# Nanobody replacements against a DUF551 protein

A proline on one of the target's strands offers a binder both a nonpolar ring and a backbone oxygen. Elsewhere in the site are acidic side chains and a helical tyrosine and arginine. The target is a DUF551 domain-containing protein from Gammaproteobacteria.

Target: MEWIKCSERLPEIRDDSVIVYFSHGSMDMVHIEDYFCDVPNGEDEHGNQLYIKPYEYRGITHWMDFPQSPTGE

Starting nanobody: QVQLQESGGGLVQAGGSLRLSCAASGSVRSRRPMTWYRQAPGKQREWVATMLPYDFTNYASSVEGRFTLSRDNAKNTVYLQMNSLKPEDTAVYYCNLERLYTDYWGQGTQVTVSS

Here is the predicted structure of the unmutated complex.
């Protein structure tokens, strides 16, 4: 298993979770949709909706899939 | 299957306060982003505020400083505290899970601010 840089590739959007690595050195489990989908956040000077993927502001730099479960799931 | 229910709307005098609630039925993760929109008659739906993971918040400039988001994870509920209300805040307010599915919208709650 290998860390994937968010700058190179993001996880496919699905109803699942991944392991993430923060730039400050910690790790967590996050649901893909919560951190890697666009969310409205701010407006430009013309009133157009701006968006962010939450992983960007939280300092998540890498992700990986979970290892396969012990039962082959 | 998540259903959203807005509540807390009503009629209030200018300068008054209301607290809106967005209660989720079903399994909703506490870090899932949640957004409030509003729509006045004859106008386009307008972004109001977003709750991001770890309870970071952002607000439309028209409401910043007057509206505050908070979350009660035990109740699967996000609140929009609206202070110093103005007639131009009059609208139907909607909460939304801005994800893959627009069907995670609430039904809306009417807020009417009289002068």
């Amino acid at each position: 298993m290998e860390w994937i840089k968010c700058s190179e590739r993001l996880p496919e959007i699905r109803d699942d979770s991944v392991i993430v690595y923060f730039s400050h050195g910690s790790m967590d489990m996050v649901h893909i949709e919560d951190y890697f989908c666009d969310v409205p956040n701010g407006e430009d000077e013309h009133g157009n909706q701006l968006y962010i993927k939450p992983y960007e502001y939280r300092g998540i730099t890498h992700w990986m899939d979970f290892p396969q479960s012990p039962t082959g799931e | 299957q998540v259903q959203l229910q807005e509540s807390g709307g009503g009629l209030v005098q200018a300068g008054g306060s209301l607290r809106l609630s967005c209660a989720a039925s079903g399994s909703v993760r506490s870090r899932r982003p949640m957004t409030w929109y509003r729509q006045a008659p004859g106008k386009q739906r307008e972004w109001v505020a977003t709750m991001l993971p770890y309870d970071f918040t952002n607000y439309a400039s028209s409401v910043e400083g007057r509206f505050t988001l908070s979350r009660d994870n035990a109740k699967n509920t996000v609140y929009l505290q609206m202070n110093s209300l103005k007639p131009e805040d009059t609208a139907v307010y909607y909460c939304n899970l801005e994800r893959l599915y627009t069907d995670y919208w609430g039904q809306g709650t009417q807020v009417t601010v009289s002068s």

All structures and binding outcomes here are computed rather than measured. Numbering is sequential along each chain, not an antibody scheme. Each candidate modifies the working design, the best nanobody so far; replaced residues are always the binder's, and their partners the target's.

## T50→A + P53→Y + F56→T

In CDR2, T50 hydrogen-bonds to the backbone of that proline, P40, while P53 meets Y35 and P54, and F56 meets Y57. The prediction is a large regression, with no reliable pose. Losing the hydrogen bond or crowding position 53 could be responsible.

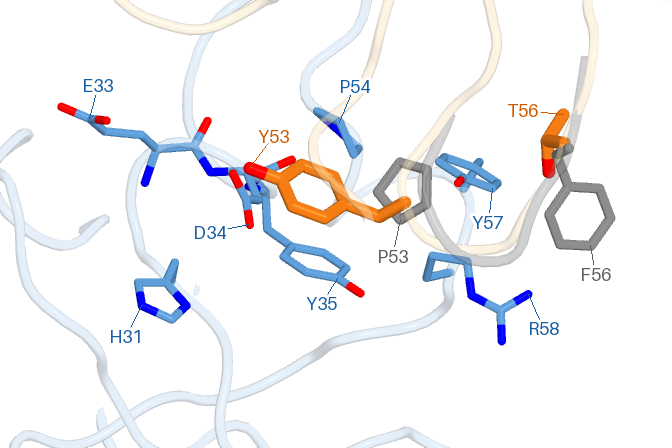
F56→T + P53→Y overlaid on the earlier pose near target Y35 and Y57, with old side chains gray, new ones orange and target residues blue. Each close-up shows one of several predicted models, with close polar atoms joined by dashes; the description keeps to bonds found in a majority of the models.

## T50→E + Y54→F + R99→G

T50 bonds to P40, Y54 bonds to D28 and touches Y35 and R58, and CDR3's R99 meets E33. The model estimates much weaker binding and cannot place the nanobody confidently. Glutamate may sit poorly beside a backbone oxygen.

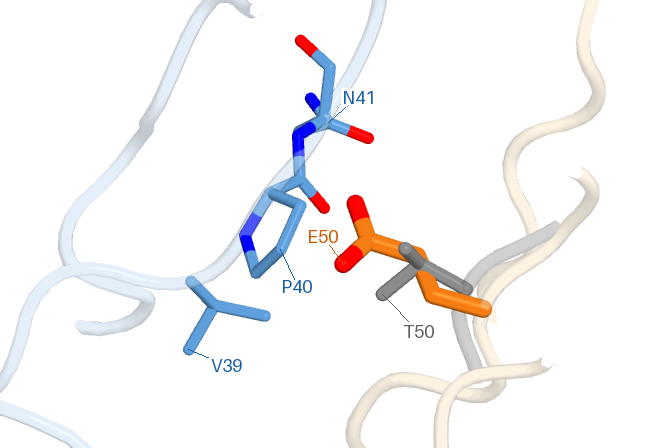
T50→E overlaid on the earlier pose near target V39, P40 and N41.

## L52→S + L100→Q

CDR2's L52 rests against V39 and Y57, and CDR3's L100 against I13. Predicted binding appears greatly diminished. No dependable pose emerges, perhaps because both nonpolar side chains turn polar.

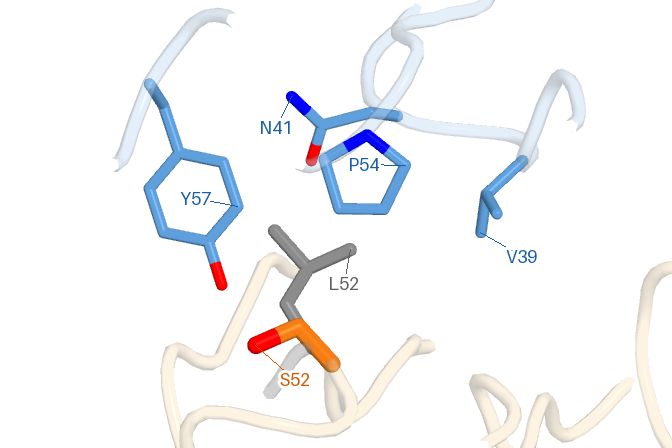
L52→S overlaid on the earlier pose near target V39 and Y57.

## L52→T + R99→L

L52 covers V39 and Y57, while R99 lies against E33. This is a steep predicted regression, with uncertain placement. Threonine may be too small for the patch, and leucine removes a charge suited to acidic neighbors.

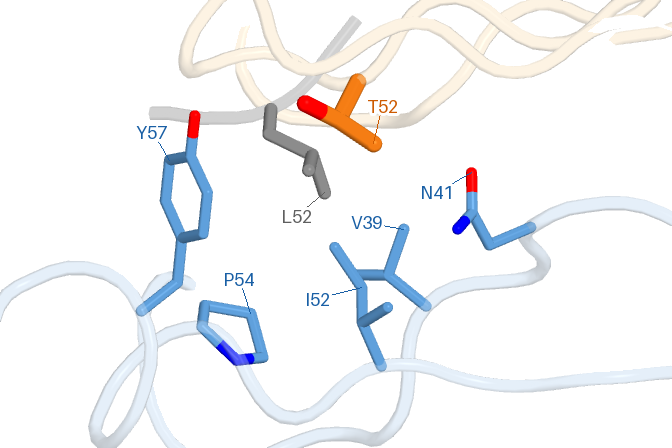
L52→T beside target V39 and Y57.

## R29→K + R31→D + P53→G

In CDR1, R29 bonds to H31 and forms salt bridges with E33 and D34; R31 pairs with D28 and touches Y35. P53 meets Y35 and P54. The model estimates essentially unchanged binding, so the starting design stays.

K29 still touches H31, D31 bonds to Y35, and G53 has no stable partner. Binder Y54 loses D28 and Y35, suggesting the D28 contacts are dispensable.

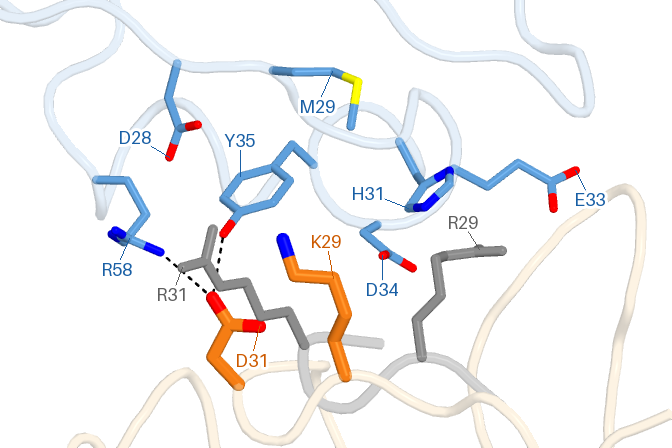
R29→K + R31→D near target D28, H31 and Y35.

## P33→K + P53→V + L100→K

CDR1's P33 contacts D34 and V39, P53 contacts Y35 and P54, and L100 contacts I13. Modelled binding appears sharply diminished, without a trustworthy pose. Positive charge alone seems insufficient for this acidic site.

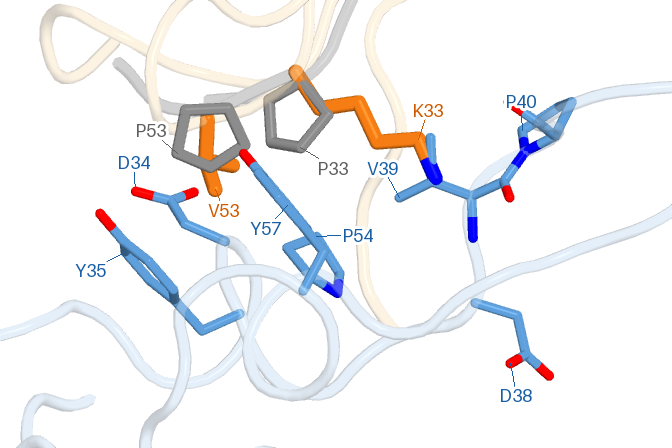
P53→V + P33→K overlaid on the earlier pose near target D34, Y35 and V39.

## L52→F + P53→A + T102→I

L52 touches V39 and Y57, P53 touches Y35 and P54, and CDR3's T102 has no regular partner. The prediction is a large improvement, and this becomes the working design.

F52 spans V39, N41, I52 and P54, A53 meets D34, and I102 stays unengaged. Binder R32 gains salt bridges to E33 and D34, while Y54 loses its bond to D28. The broader ring probably fills the patch better, though no replacement is tested alone.

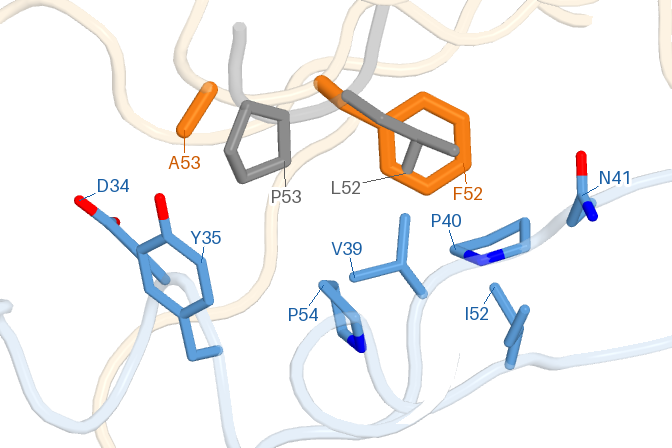
L52→F + P53→A among target D34, V39, I52 and P54.

## Y54→D + F56→Q + D103→E

Y54 now leans on Y35 and F56 on Y57; CDR3's D103 makes no lasting contact. The model estimates stronger binding, and all three carry forward.

D54 hydrogen-bonds to Y57 and forms a salt bridge with R58, the likeliest source of the gain. Q56 keeps the Y57 contact, and E103 remains unpartnered.

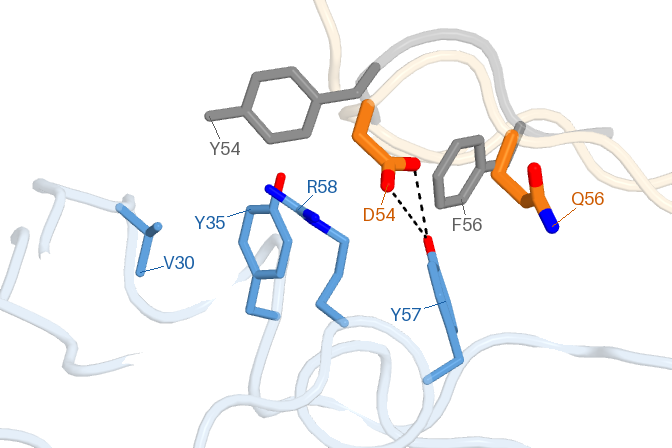
Y54→D + F56→Q beside target Y57 and R58.

## F52→Y + D54→G

F52 sits among V39, N41, I52, P54 and Y57, while D54 holds Y57 and R58. Predicted binding appears much diminished.

Y52 bonds to N41 and the P40 backbone but loses P54; G54 only grazes Y35 and R58. The new hydrogen bonds may not repay the lost salt bridge or the cost of burying a hydroxyl.

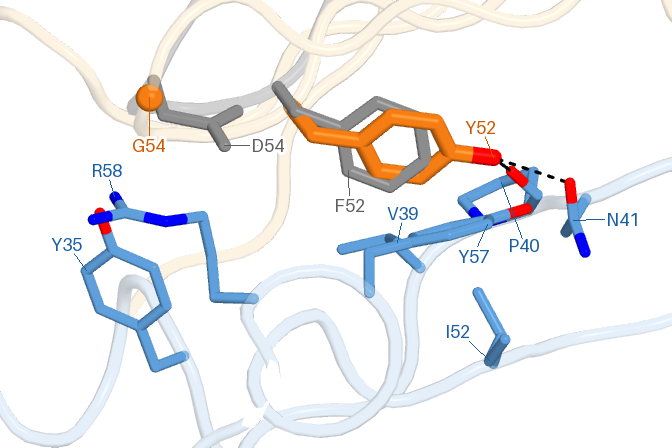
F52→Y + D54→G near target P40, N41 and R58.

## T35→S + A53→M + D54→N

CDR1's T35 touches P40, A53 touches D34, and D54 engages Y57 and R58. The computed result is a major regression with no settled pose. Methionine may crowd position 53, and neutral asparagine cannot keep the salt bridge.

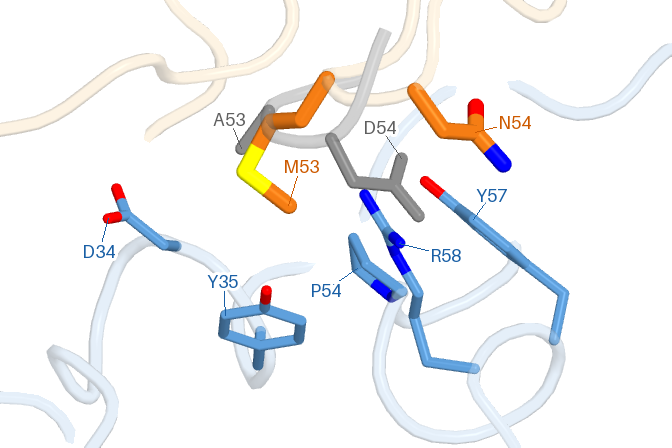
D54→N + A53→M near target D34, Y57 and R58.

## R31→G + P33→S

R31 now only brushes D34, while P33 contacts D34 and V39. The model estimates improved binding, making this the working design.

G31 has no stable partner, and S33 keeps V39. Binder R32 and R99 lose salt bridges to D34 and E33, respectively. The contacts don't explain the gain.

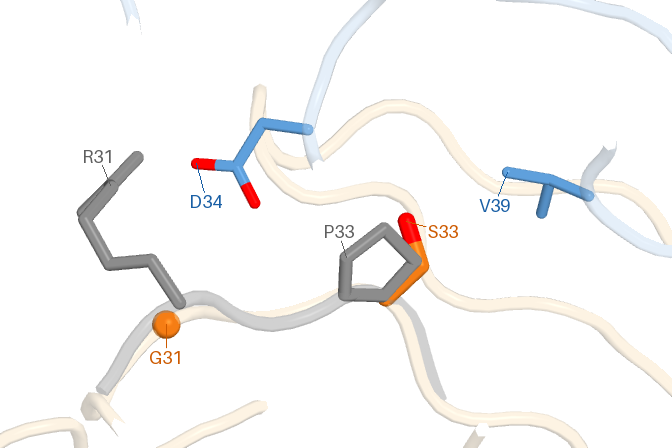
P33→S + R31→G beside target D34 and V39.

## R29→H + T50→A + L100→F

R29 touches H31 and pairs with D34, and T50 bonds to P40. L100 now lies against R14, D15 and E33, its backbone bonding to E33. Modelled binding appears diminished.

F100 keeps those contacts, H29 trades the salt bridge for a hydrogen bond, and A50 scarcely reaches P40. Framework W47 picks up a bond to P40, apparently without compensating.

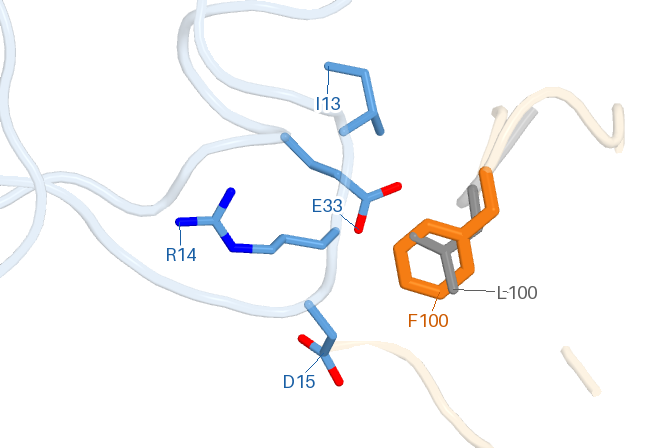
L100→F near target R14, D15 and E33.

## R99→Y + L100→Y

R99 forms a salt bridge with D15, and L100 meets R14, D15 and E33. The prediction is a regression. Both tyrosines hydrogen-bond to D15, Y100 to its backbone, but these bonds may be worth less than the charge pair.

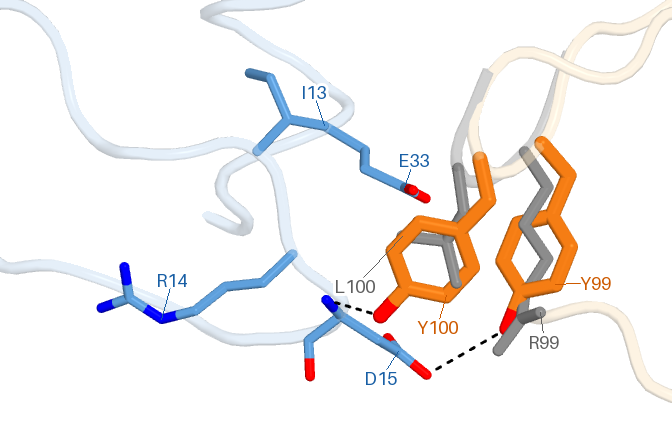
L100→Y + R99→Y near target D15 and E33.

## R29→Q + T35→E + N58→L

R29 engages H31 and D34, T35 touches P40, and CDR2's N58 bonds to N41. The model estimates far weaker binding and finds no convincing pose. Lost polar pairings or a charge against the proline could each contribute.

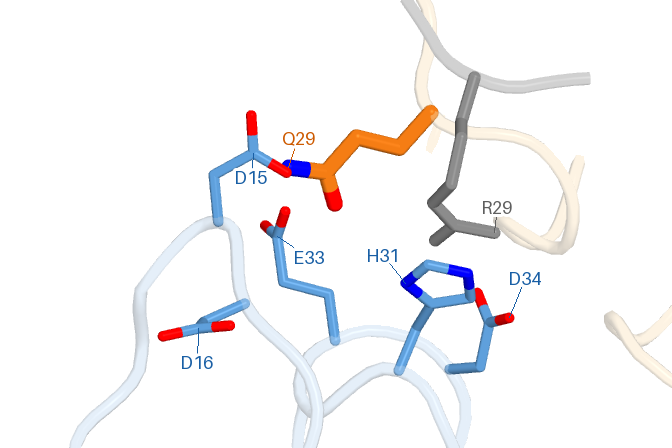
R29→Q overlaid on the earlier pose near target H31 and D34.

## D54→P + L100→G + Y101→A

D54 holds Y57 and R58, L100 meets R14, D15 and E33, and neighboring Y101 covers I13. Predicted binding appears severely diminished.

Binder P54 touches R58 without a charge to pair, G100 and A101 disengage, and F52 loses N41. Weakening both loops' contacts likely explains the drop.

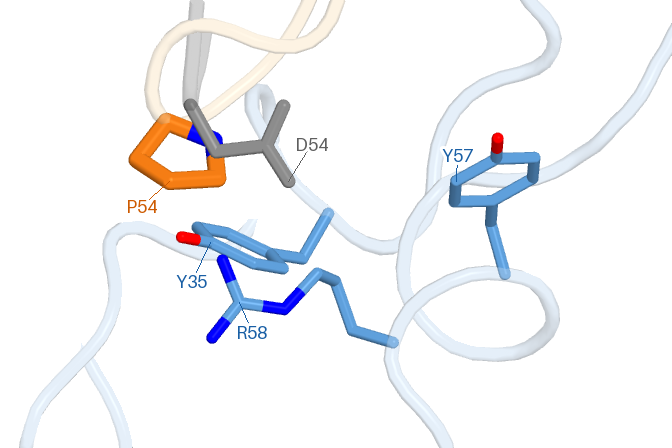
D54→P beside target Y35, Y57 and R58.

## T50→I + F52→Y + L100→Y

T50 bonds to P40, F52 fills the patch around V39, and L100 meets R14, D15 and E33. This is a large predicted regression.

I50 touches V39 and P40 but loses the hydrogen bond. Y52 bonds to P40 and N41 while losing I52 and P54, and Y100 adds bonds to D15. Again, extra hydrogen bonds seem a poor exchange for nonpolar fit.

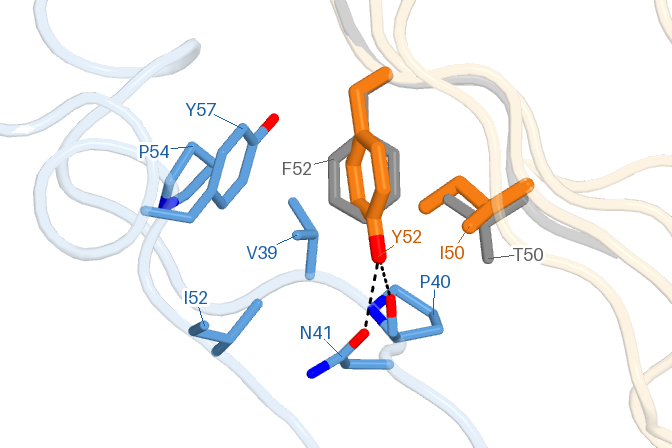
F52→Y + T50→I among target V39, P40 and N41.

## What the predictions favor

The best design, predicted to bind far better than the start, carries R31→G + P33→S + L52→F + P53→A + Y54→D + F56→Q + T102→I + D103→E.

Final nanobody: QVQLQESGGGLVQAGGSLRLSCAASGSVRSGRSMTWYRQAPGKQREWVATMFADDQTNYASSVEGRFTLSRDNAKNTVYLQMNSLKPEDTAVYYCNLERLYIEYWGQGTQVTVSS

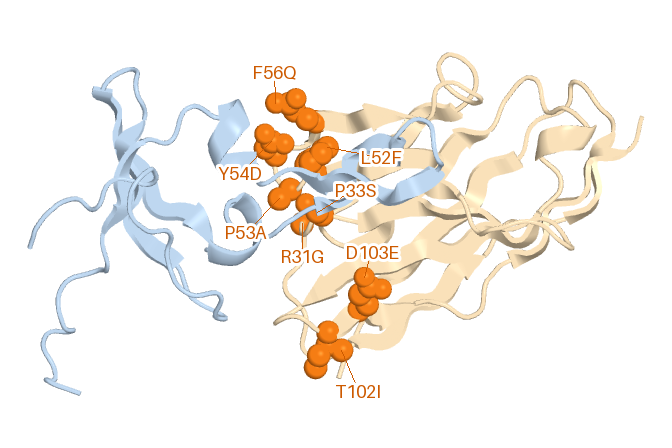
The final complex, with the target pale blue, the binder pale orange and changed side chains as orange spheres.

Because replacements always come in groups, individual preferences are inferences. In CDR2, the predictions favor phenylalanine at 52 against target V39, I52 and P54, a small residue at 53, and aspartate at 54 facing target Y57 and R58. They also favor keeping T50's hydroxyl for the P40 backbone, with binder T35, W47 and N58 along the same strand.

Toward the acidic residues, the favored design keeps arginines at 29, 32 and 99, paired with target D34, E33 and D15, respectively. Binder L100 and Y101 cover the loop from I13 to D15.

The predictions discourage small polar residues or tyrosine at 52, bulk at 53, removing the charge at 54 or 99, and replacing T50 or L100. On this surface, added hydrogen bonds alone are a poor guide to predicted binding.